# A helical minibinder against ribonuclease P protein component 2

On ribonuclease P protein component 2 from Candidatus Lokiarchaeota, the binder covers a surface where helices meet the edge of a sheet. Aromatic and aliphatic side chains line this patch, with lysines and arginines around it. The binder, 63 residues long, lays two helices across it.

Target sequence: MKLKYIRQRYILFEVICPSKQNFNKEVIIKAIGKKLIKFFGEYNTFKVGLWMIRWDPQNQIGILRVDNVSKYHVISAMFLIKEINSSPVIFHTRKTSGTIKRTLKIWRQIFSCLPPRQEKR

Starting binder: DELEEEYREIMNILEEAYQEYKQEAEQAKSEEEYDFYQLAIENAESVMAEVRAEFEELMAEQQ

The predicted pose of the binder on its target:
């Protein structure tokens, strides 16, 4: 068991909302956190290390950073979010990778747009 | 082990949600509603495949 060296993973995703709402990053992170707590408990949620690296509110595209051992909790929680503010949504997980550089390359390839500047914590 | 048991629990939760979306697609009342649920179904299949892949990677790293 190698608990001391936790590698990070990056999750490229988009939020599909038929009613065309533009959610800010705080709403998105809160929704993910609530779902993590609901299905996996506060202890597992505490271990996730969740951070929004990039968020494009105009296009509703983002990159999350998570601890490797918690990645499947996070992508599962994202899939299980069915609505935000009573509006139906899909958290469409597009790609995951081990480096931000590869993730940004994939962003440009899939969405044909420039990623925004790195988000502040 | 504990990791494998947690993986199975997660997959059960995902499978249930996946089946719910399939039922919603079958009962959709418009093309727009059907297309939305089809996207959710395709996303669920991709998510479950990704979760399985990450579990396999984590198991390999424990050696």
């Amino acid at each position: 068991m190698k608990l001391k060296y936790i590698r990070q993973r990056y999750i490229l995703f988009e939020v599909i909302c038929p009613s065309k709402q533009n959610f800010n990053k705080e709403v998105i992170i809160k929704a993910i956190g609530k779902k993590l707590i609901k299905f996996f408990g506060e202890y597992n949620t505490f271990k996730v290390g969740l951070w929004m690296i990039r968020w494009d509110p105009q296009n509703q595209i983002g990159i999350l950073r998570v601890d490797n051992v918690s990645k499947y909790h996070v992508i599962s929680a994202m899939f299980l979010i069915k609505e935000i503010n009573s509006s139906p949504v899909i958290f469409h997980t597009r790609k995951t990778s081990g480096t931000i550089k590869r993730t940004l390359k994939i962003w440009r390839q899939i969405f044909s747009c420039l990623p925004p500047r790195q988000e502040k914590r | 082990d504990e990791l494998e048991e947690e993986y199975r629990e997660i997959m059960n939760i995902l499978e249930e949600a996946y089946q719910e979306y399939k039922q919603e697609a079958e009962q959709a009342k418009s093309e727009e509603e059907y297309d939305f649920y089809q996207l959710a179904i395709e996303n669920a299949e991709s998510v479950m495949a990704e979760v399985r892949a990450e579990f396999e990677e984590l198991m390999a790293e424990q050696q």

All structures and binding effects described here are computed, not measured. Each candidate makes several swaps in the current lead, which is initially the starting binder. Swapped residues always belong to the binder, and target residues are identified as such.

## 1. Ala17 to Ile, Glu20 to Lys

Predicted affinity after Ala17 to Ile and Glu20 to Lys stands far below that of the current lead. In the lead's first helix, Ala17 rests on target Phe79 and Glu20 forms a salt bridge with target Lys82. The candidate cannot be placed reliably, so its contacts are unknown, but repulsion between the two lysines is a plausible cost.

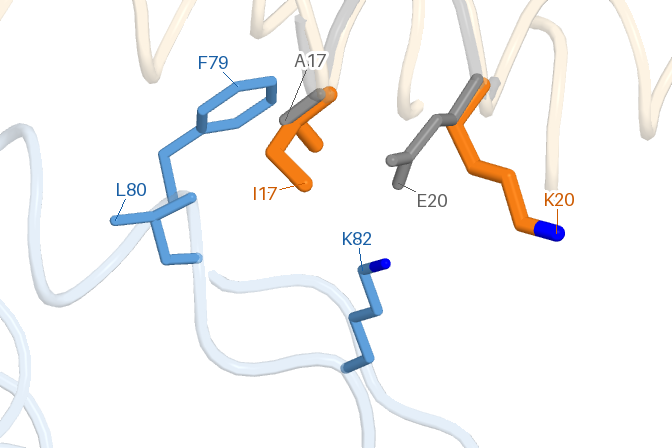
Ala17 to Ile and Glu20 to Lys near target Phe79, Leu80 and Lys82, with old side chains gray, new ones orange and target residues blue. Each close-up shows one of several predicted models, with close polar atoms joined by dashes; the text goes by what most predictions agree on, which may be fewer bonds.

## 2. Phe36 to Tyr, Leu39 to Phe

For Phe36 to Tyr and Leu39 to Phe, both in the second helix, the predicted change in binding is negligible. Tyr36 keeps most of the old ring's packing and hydrogen bonds to the backbone of target Val89. Phe39 stays on target Ile90 while exchanging target Ile16 for His92. These look like even trades, and neither swap is kept.

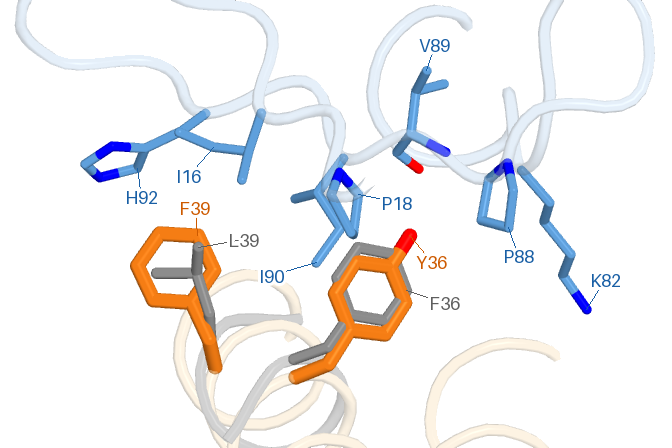
Phe36 to Tyr and Leu39 to Phe among target Ile16, Pro18, Pro88, Val89, Ile90 and His92.

## 3. Leu3 to Val, Leu14 to Ala, Ala40 to Leu

With Leu3 to Val, Leu14 to Ala and Ala40 to Leu in place, modelled binding is much weaker. No dependable complex emerges. In the lead, Leu3 only grazes the target, Leu14 covers target Ser76, Phe79 and Leu80, and Ala40 meets target Ile90. A cavity at position 14 or crowding at 40 could each spoil the fit.

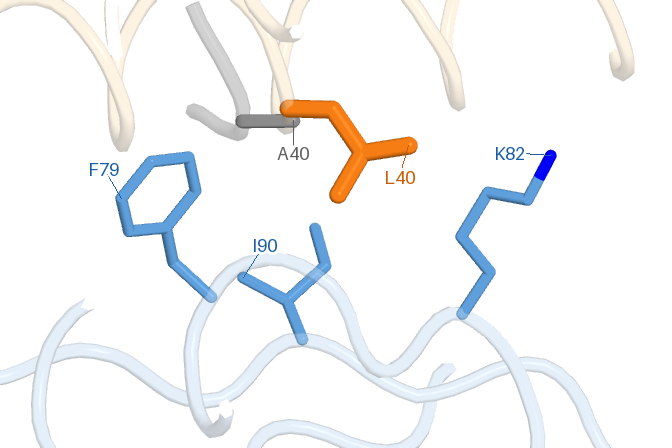
Ala40 to Leu beside target Phe79, Lys82 and Ile90.

## 4. Leu14 to Phe, Glu50 to Lys

When it comes to Leu14 to Phe and Glu50 to Lys, predicted binding gets far worse. Phe14 reaches the same partners as leucine. Lys50, in the second helix, retains a hydrogen bond to target Thr96 but forfeits the salt bridge to target Lys71, and binder Val47 loses target Ile75. Charge reversal is a likely cause, though the ring's bulk may contribute.

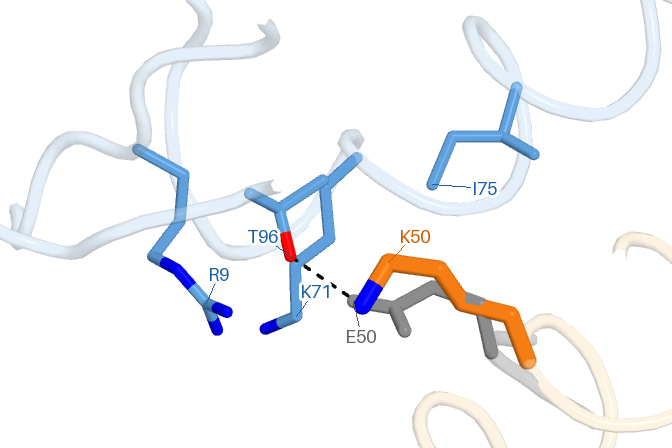
Glu50 to Lys near target Arg9, Lys71, Ile75 and Thr96.

## 5. Ala17 to Tyr, Glu54 to Asp, Gln62 to Met

If the binder takes on Ala17 to Tyr, Glu54 to Asp and Gln62 to Met, its engagement with the target is expected to improve. Where alanine touches only target Phe79, Tyr17 spreads over target Phe79, Leu80 and Lys82. The shorter Asp54 preserves the salt bridge to target Lys71 and meets target Tyr72. Met62 gives a previously idle position a contact with target Met1. Burying more surface probably helps, although the credit cannot be divided. This candidate becomes the current lead.

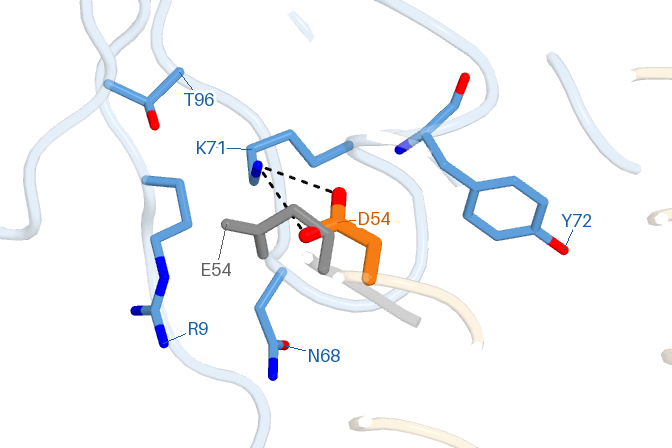
Glu54 to Asp near target Arg9, Lys71 and Tyr72.

## 6. Asn43 to Ile, Glu50 to Arg

Computed affinity after Asn43 to Ile and Glu50 to Arg falls far below the current lead's. Asn43 hydrogen bonds to the backbone of target Phe91 and Thr93. Isoleucine adds nonpolar contacts but cannot satisfy that strand's polar groups. Arg50 bonds to target Thr93, abandoning target Lys71 and Thr96. The new contacts apparently cannot replace two polar anchors.

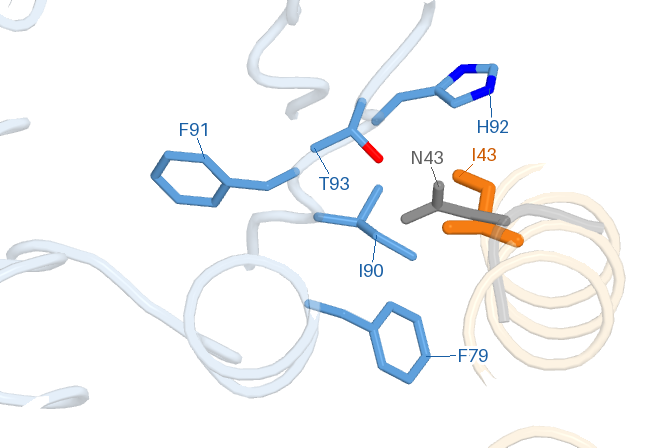
Asn43 to Ile beside target Phe79 and the strand from Ile90 to Thr93.

## 7. Leu14 to Tyr, Phe36 to Asn

For Leu14 to Tyr and Phe36 to Asn, the predicted change in binding is a large decrease. The binder's position becomes uncertain, leaving only the old contacts as a guide. Tyrosine may crowd leucine's site on the target helix, while small, polar asparagine seems a poor replacement for a ring lying on target Pro18, Pro88, Val89 and Ile90.

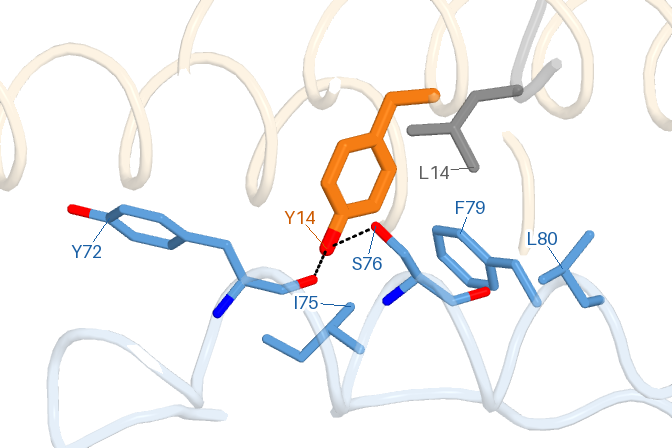
Leu14 to Tyr against target Ser76, Phe79 and Leu80.

## 8. Glu6 to Asp, Leu39 to Phe, Asp54 to Gly

With Glu6 to Asp, Leu39 to Phe and Asp54 to Gly in place, predicted binding is much weaker. Phe39 keeps leucine's partners, but Asp6 falls short of glutamate's hydrogen bonds to target Tyr72 and His73. Target Lys71 loses its salt bridges to both binder positions 54 and 50. These polar losses probably matter, and glycine may also loosen the helix.

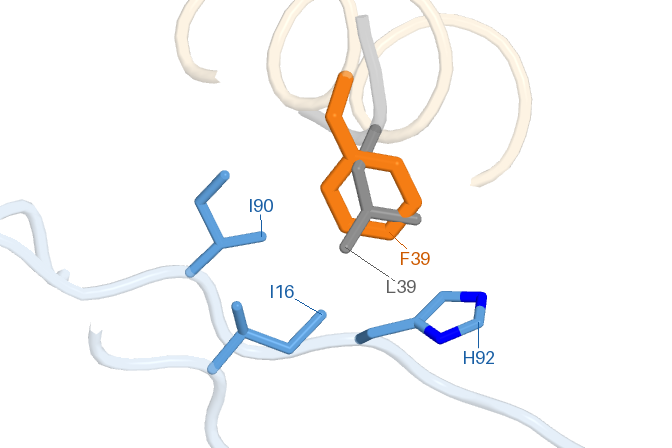
Leu39 to Phe beside target Ile16, Ile90 and His92.

## 9. Glu9 to Arg, Ile10 to Val

In the case of Glu9 to Arg and Ile10 to Val, modelled binding gets better. Glu9 has no lasting partner, whereas the new arginine hydrogen bonds from the first helix to the backbone of target Phe39. Val10 keeps target Tyr72 and releases target Phe40. Binder Glu6 now packs against that tyrosine instead of bonding to it, and binder Glu57 loses a salt bridge to target Arg7. The backbone bond, an easier fit at position 10, or both may outweigh the losses. Both swaps pass into the current lead.

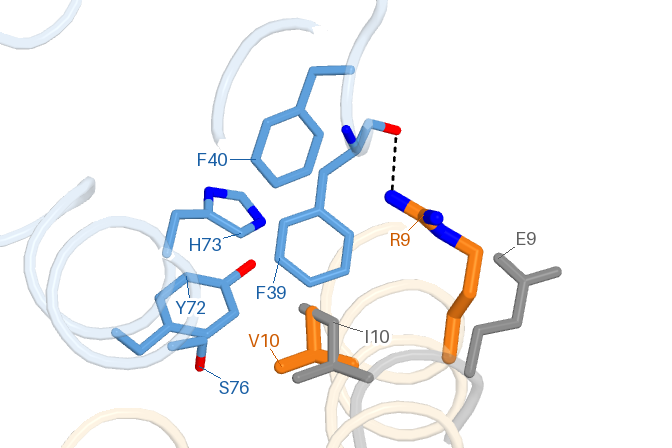
Glu9 to Arg and Ile10 to Val near target Phe39, Phe40 and Tyr72.

## 10. Tyr18 to Asp, Glu20 to Ser, Tyr21 to Val

If the binder takes on Tyr18 to Asp, Glu20 to Ser and Tyr21 to Val, its engagement is expected to be severely impaired. The model finds no trustworthy arrangement. Tyr18 is marginal to the lead's interface, but Glu20 pairs with target Lys82 and Tyr21 covers target Phe79 and Lys82. Removing both charge and ring plausibly frees this end of the first helix.

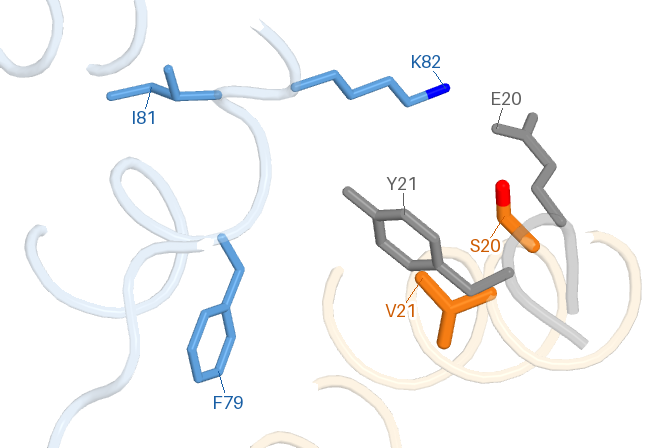
Glu20 to Ser and Tyr21 to Val beside target Phe79, Ile81 and Lys82.

## 11. Glu6 to Asp, Asp54 to Leu

Predicted affinity after Glu6 to Asp and Asp54 to Leu stands below that of the current lead. Here Asp6 does hydrogen bond to target Tyr72 and His73, though without glutamate's packing. Leu54 still touches target Lys71 and Tyr72 but can form neither the salt bridge nor the backbone hydrogen bond of aspartate. Target Ile75 also loses contacts, so the cost may be spread over several sites.

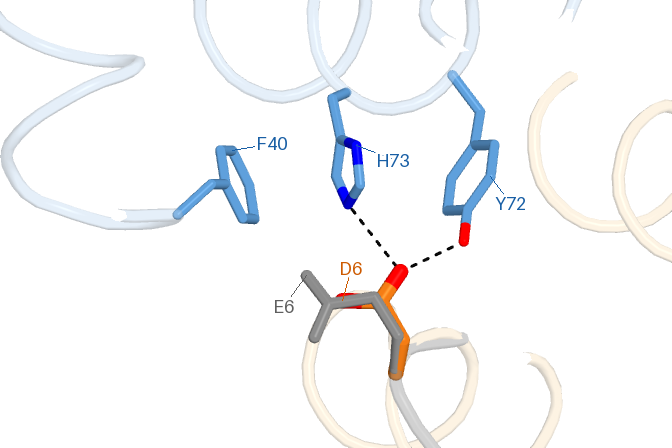
Glu6 to Asp near target Phe40, Tyr72 and His73.

## 12. Leu3 to Phe, Ile13 to Glu

Leu3 to Phe and Ile13 to Glu bring a computed decrease in binding. Phe3 settles on target Met1 and Tyr72, where leucine makes little contact. Glu13 keeps isoleucine's neighbours, target Phe39 and Leu80, but holding a charge against nonpolar groups probably costs favorable interactions with water. Binder Glu6 and Asp54 also each lose an interaction with target Tyr72.

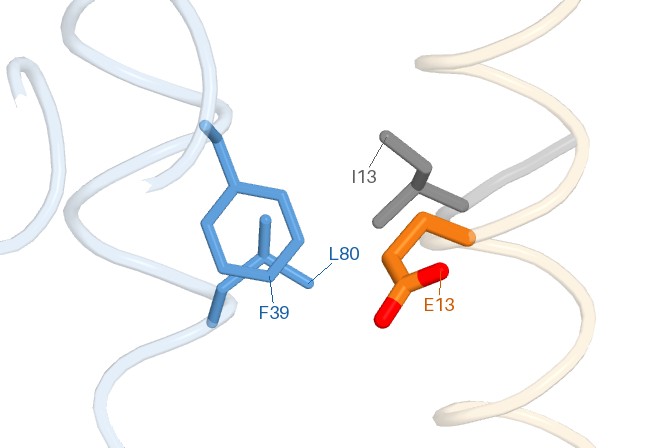
Ile13 to Glu against target Phe39 and Leu80.

## 13. Val10 to Ile, Leu39 to Phe

With Val10 to Ile and Leu39 to Phe in place, modelled binding is weaker. Ile10 regains target Phe40, while neighbouring binder Glu6 loses packing against target Tyr72 and His73. Phe39 leaves target Ile16, and binder Asn43 loses its backbone bond to target Thr93. Each larger side chain may be disturbing a neighbour one helical turn away.

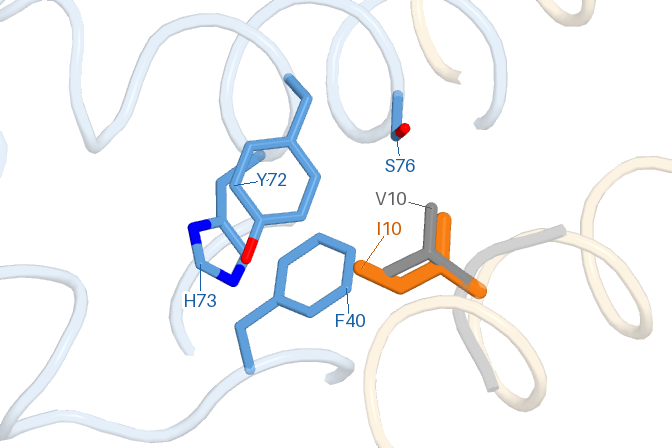
Val10 to Ile among target Phe40, Tyr72, His73 and Ser76.

## 14. Leu14 to Ala, Glu50 to Ala, Glu57 to Tyr

When it comes to Leu14 to Ala, Glu50 to Ala and Glu57 to Tyr, predicted binding gets far worse. Ala14 holds target Phe79 but loses target Ser76, and Ala50 keeps none of glutamate's contacts. Tyr57 trades a salt bridge with target Arg9 for a hydrogen bond to target Arg7. Thinner packing and lost charge pairs probably compound each other.

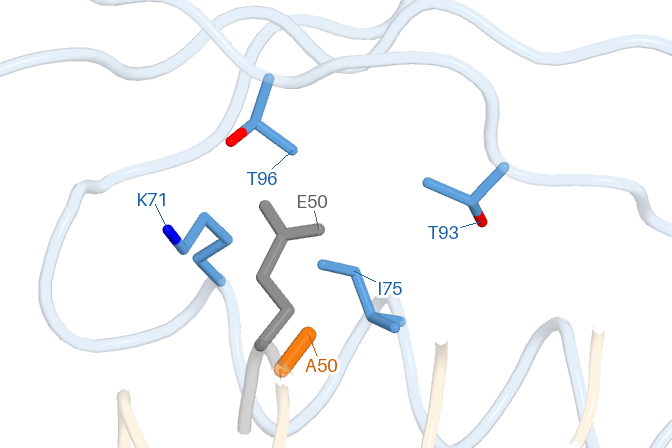
Glu50 to Ala near target Lys71, Ile75 and Thr96.

## 15. Arg9 to Gln, Glu50 to Met, Glu61 to Asp

If the binder takes on Arg9 to Gln, Glu50 to Met and Glu61 to Asp, its engagement is expected to suffer. Gln9 lets go of the target Phe39 backbone. Met50 leans on target Thr93, without glutamate's bonds to target Lys71 and Thr96. Asp61 preserves the salt bridge to target Arg7 and adds target Lys4, making the other swaps the likelier causes.

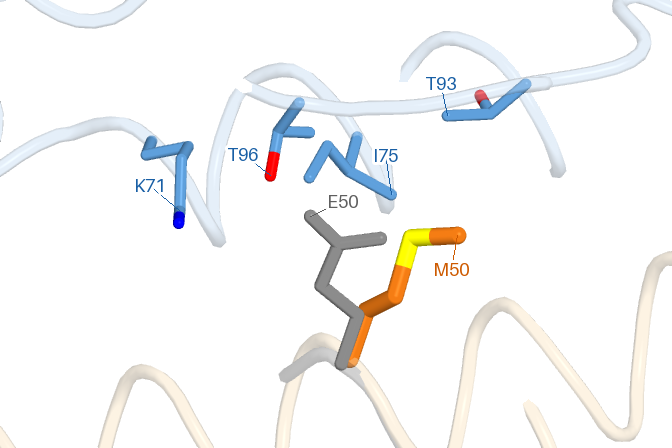
Glu50 to Met near target Lys71, Thr93 and Thr96.

## 16. Val10 to His, Leu39 to Gln

Computed affinity after Val10 to His and Leu39 to Gln lies far below the current lead's. His10 touches more of the target than valine does and hydrogen bonds to target Ser76, yet binder Arg9 loses its backbone bond. Gln39 retains target Ile16 but leaves target Ile90 and His92. Polar groups may suit these largely nonpolar sites poorly, even where they add contacts.

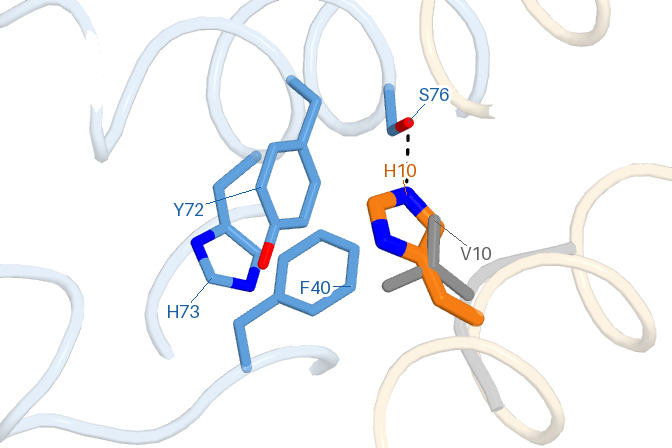
Val10 to His among target Phe40, Tyr72, His73 and Ser76.

## 17. Glu6 to Tyr, Ile13 to Glu

For Glu6 to Tyr and Ile13 to Glu, the predicted change in binding is a steep drop. Tyr6 finds no stable contact where glutamate engages target Phe40, Tyr72 and His73. Glu13 keeps target Phe39 but loses target Leu80. The damage exceeds that in candidate 12, which also carries Glu13, suggesting that Glu6 matters, although position 3 differs too.

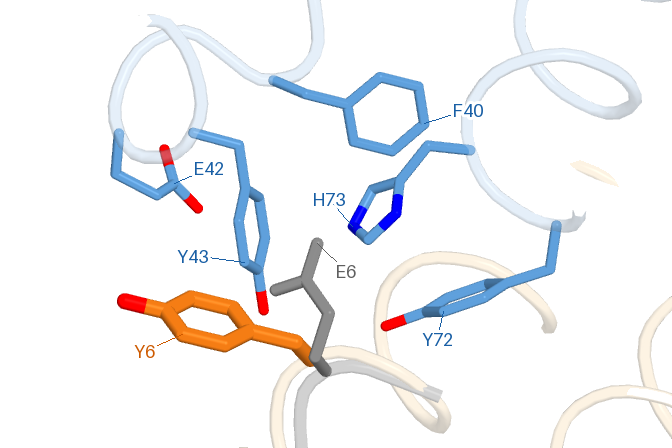
Glu6 to Tyr near target Phe40, Tyr43, Tyr72 and His73.

## 18. Ile13 to Leu, Leu39 to Phe, Glu50 to Gln

With Ile13 to Leu, Leu39 to Phe and Glu50 to Gln in place, predicted binding is weaker. Leu13 exchanges target Leu80 for Phe40. Phe39 keeps leucine's partners, though binder Asn43 again loses its bond to target Thr93. Gln50 resembles glutamate in shape yet only brushes the target, hinting that charge holds this side chain in place.

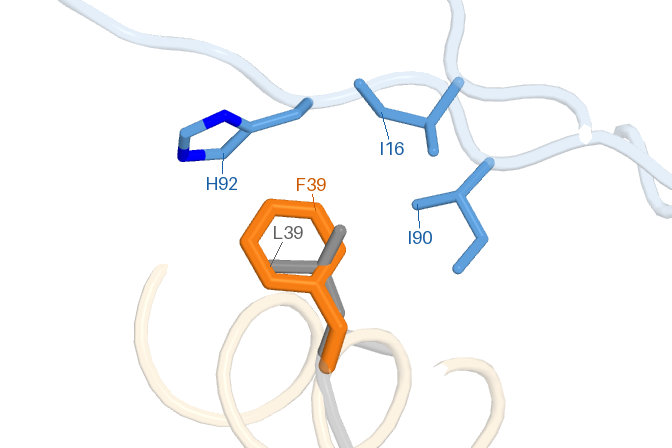
Leu39 to Phe against target Ile16, Ile90 and His92.

## What the target asks of a binder

The best design is candidate 9, which is predicted to bind far better than the starting binder, with a confidently modelled interface. It carries Glu9 to Arg, Ile10 to Val, Ala17 to Tyr, Glu54 to Asp and Gln62 to Met.

Final binder: DELEEEYRRVMNILEEYYQEYKQEAEQAKSEEEYDFYQLAIENAESVMAEVRADFEELMAEMQ

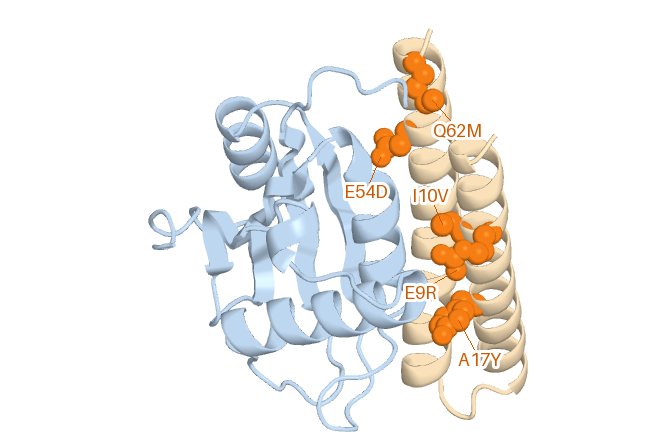
The final complex, with the target pale blue, the binder pale orange and side chains that differ from the start as orange spheres.

Because swaps always come in groups, preferences at single positions remain inferences. The predictions favor a nonpolar centre, with binder Ile13, Leu14, Tyr17 and Tyr21 around target Phe79 and Leu80, and a compact Val10 on target Tyr72. Over target Ile90, they favor an aromatic ring at binder position 36, leucine at 39 and a small residue at 40.

Around that centre, they favor specific polar partners. Binder Arg9 and Asn43 hydrogen bond to the target backbone, and Glu6 to target His73. Acids answer the basic rim: Glu20 for target Lys82, Glu50 and Asp54 for target Lys71, Glu57 for target Arg9 and Glu61 for target Arg7.

The predictions disfavor designs that neutralize or reverse those acids, most consistently at position 50. They also disfavor designs that put charge at 13, shrink or enlarge Leu14, or bring small polar side chains to 36 or 39. Extra contacts offer no predicted advantage in themselves if they displace the interactions that already anchor the helices.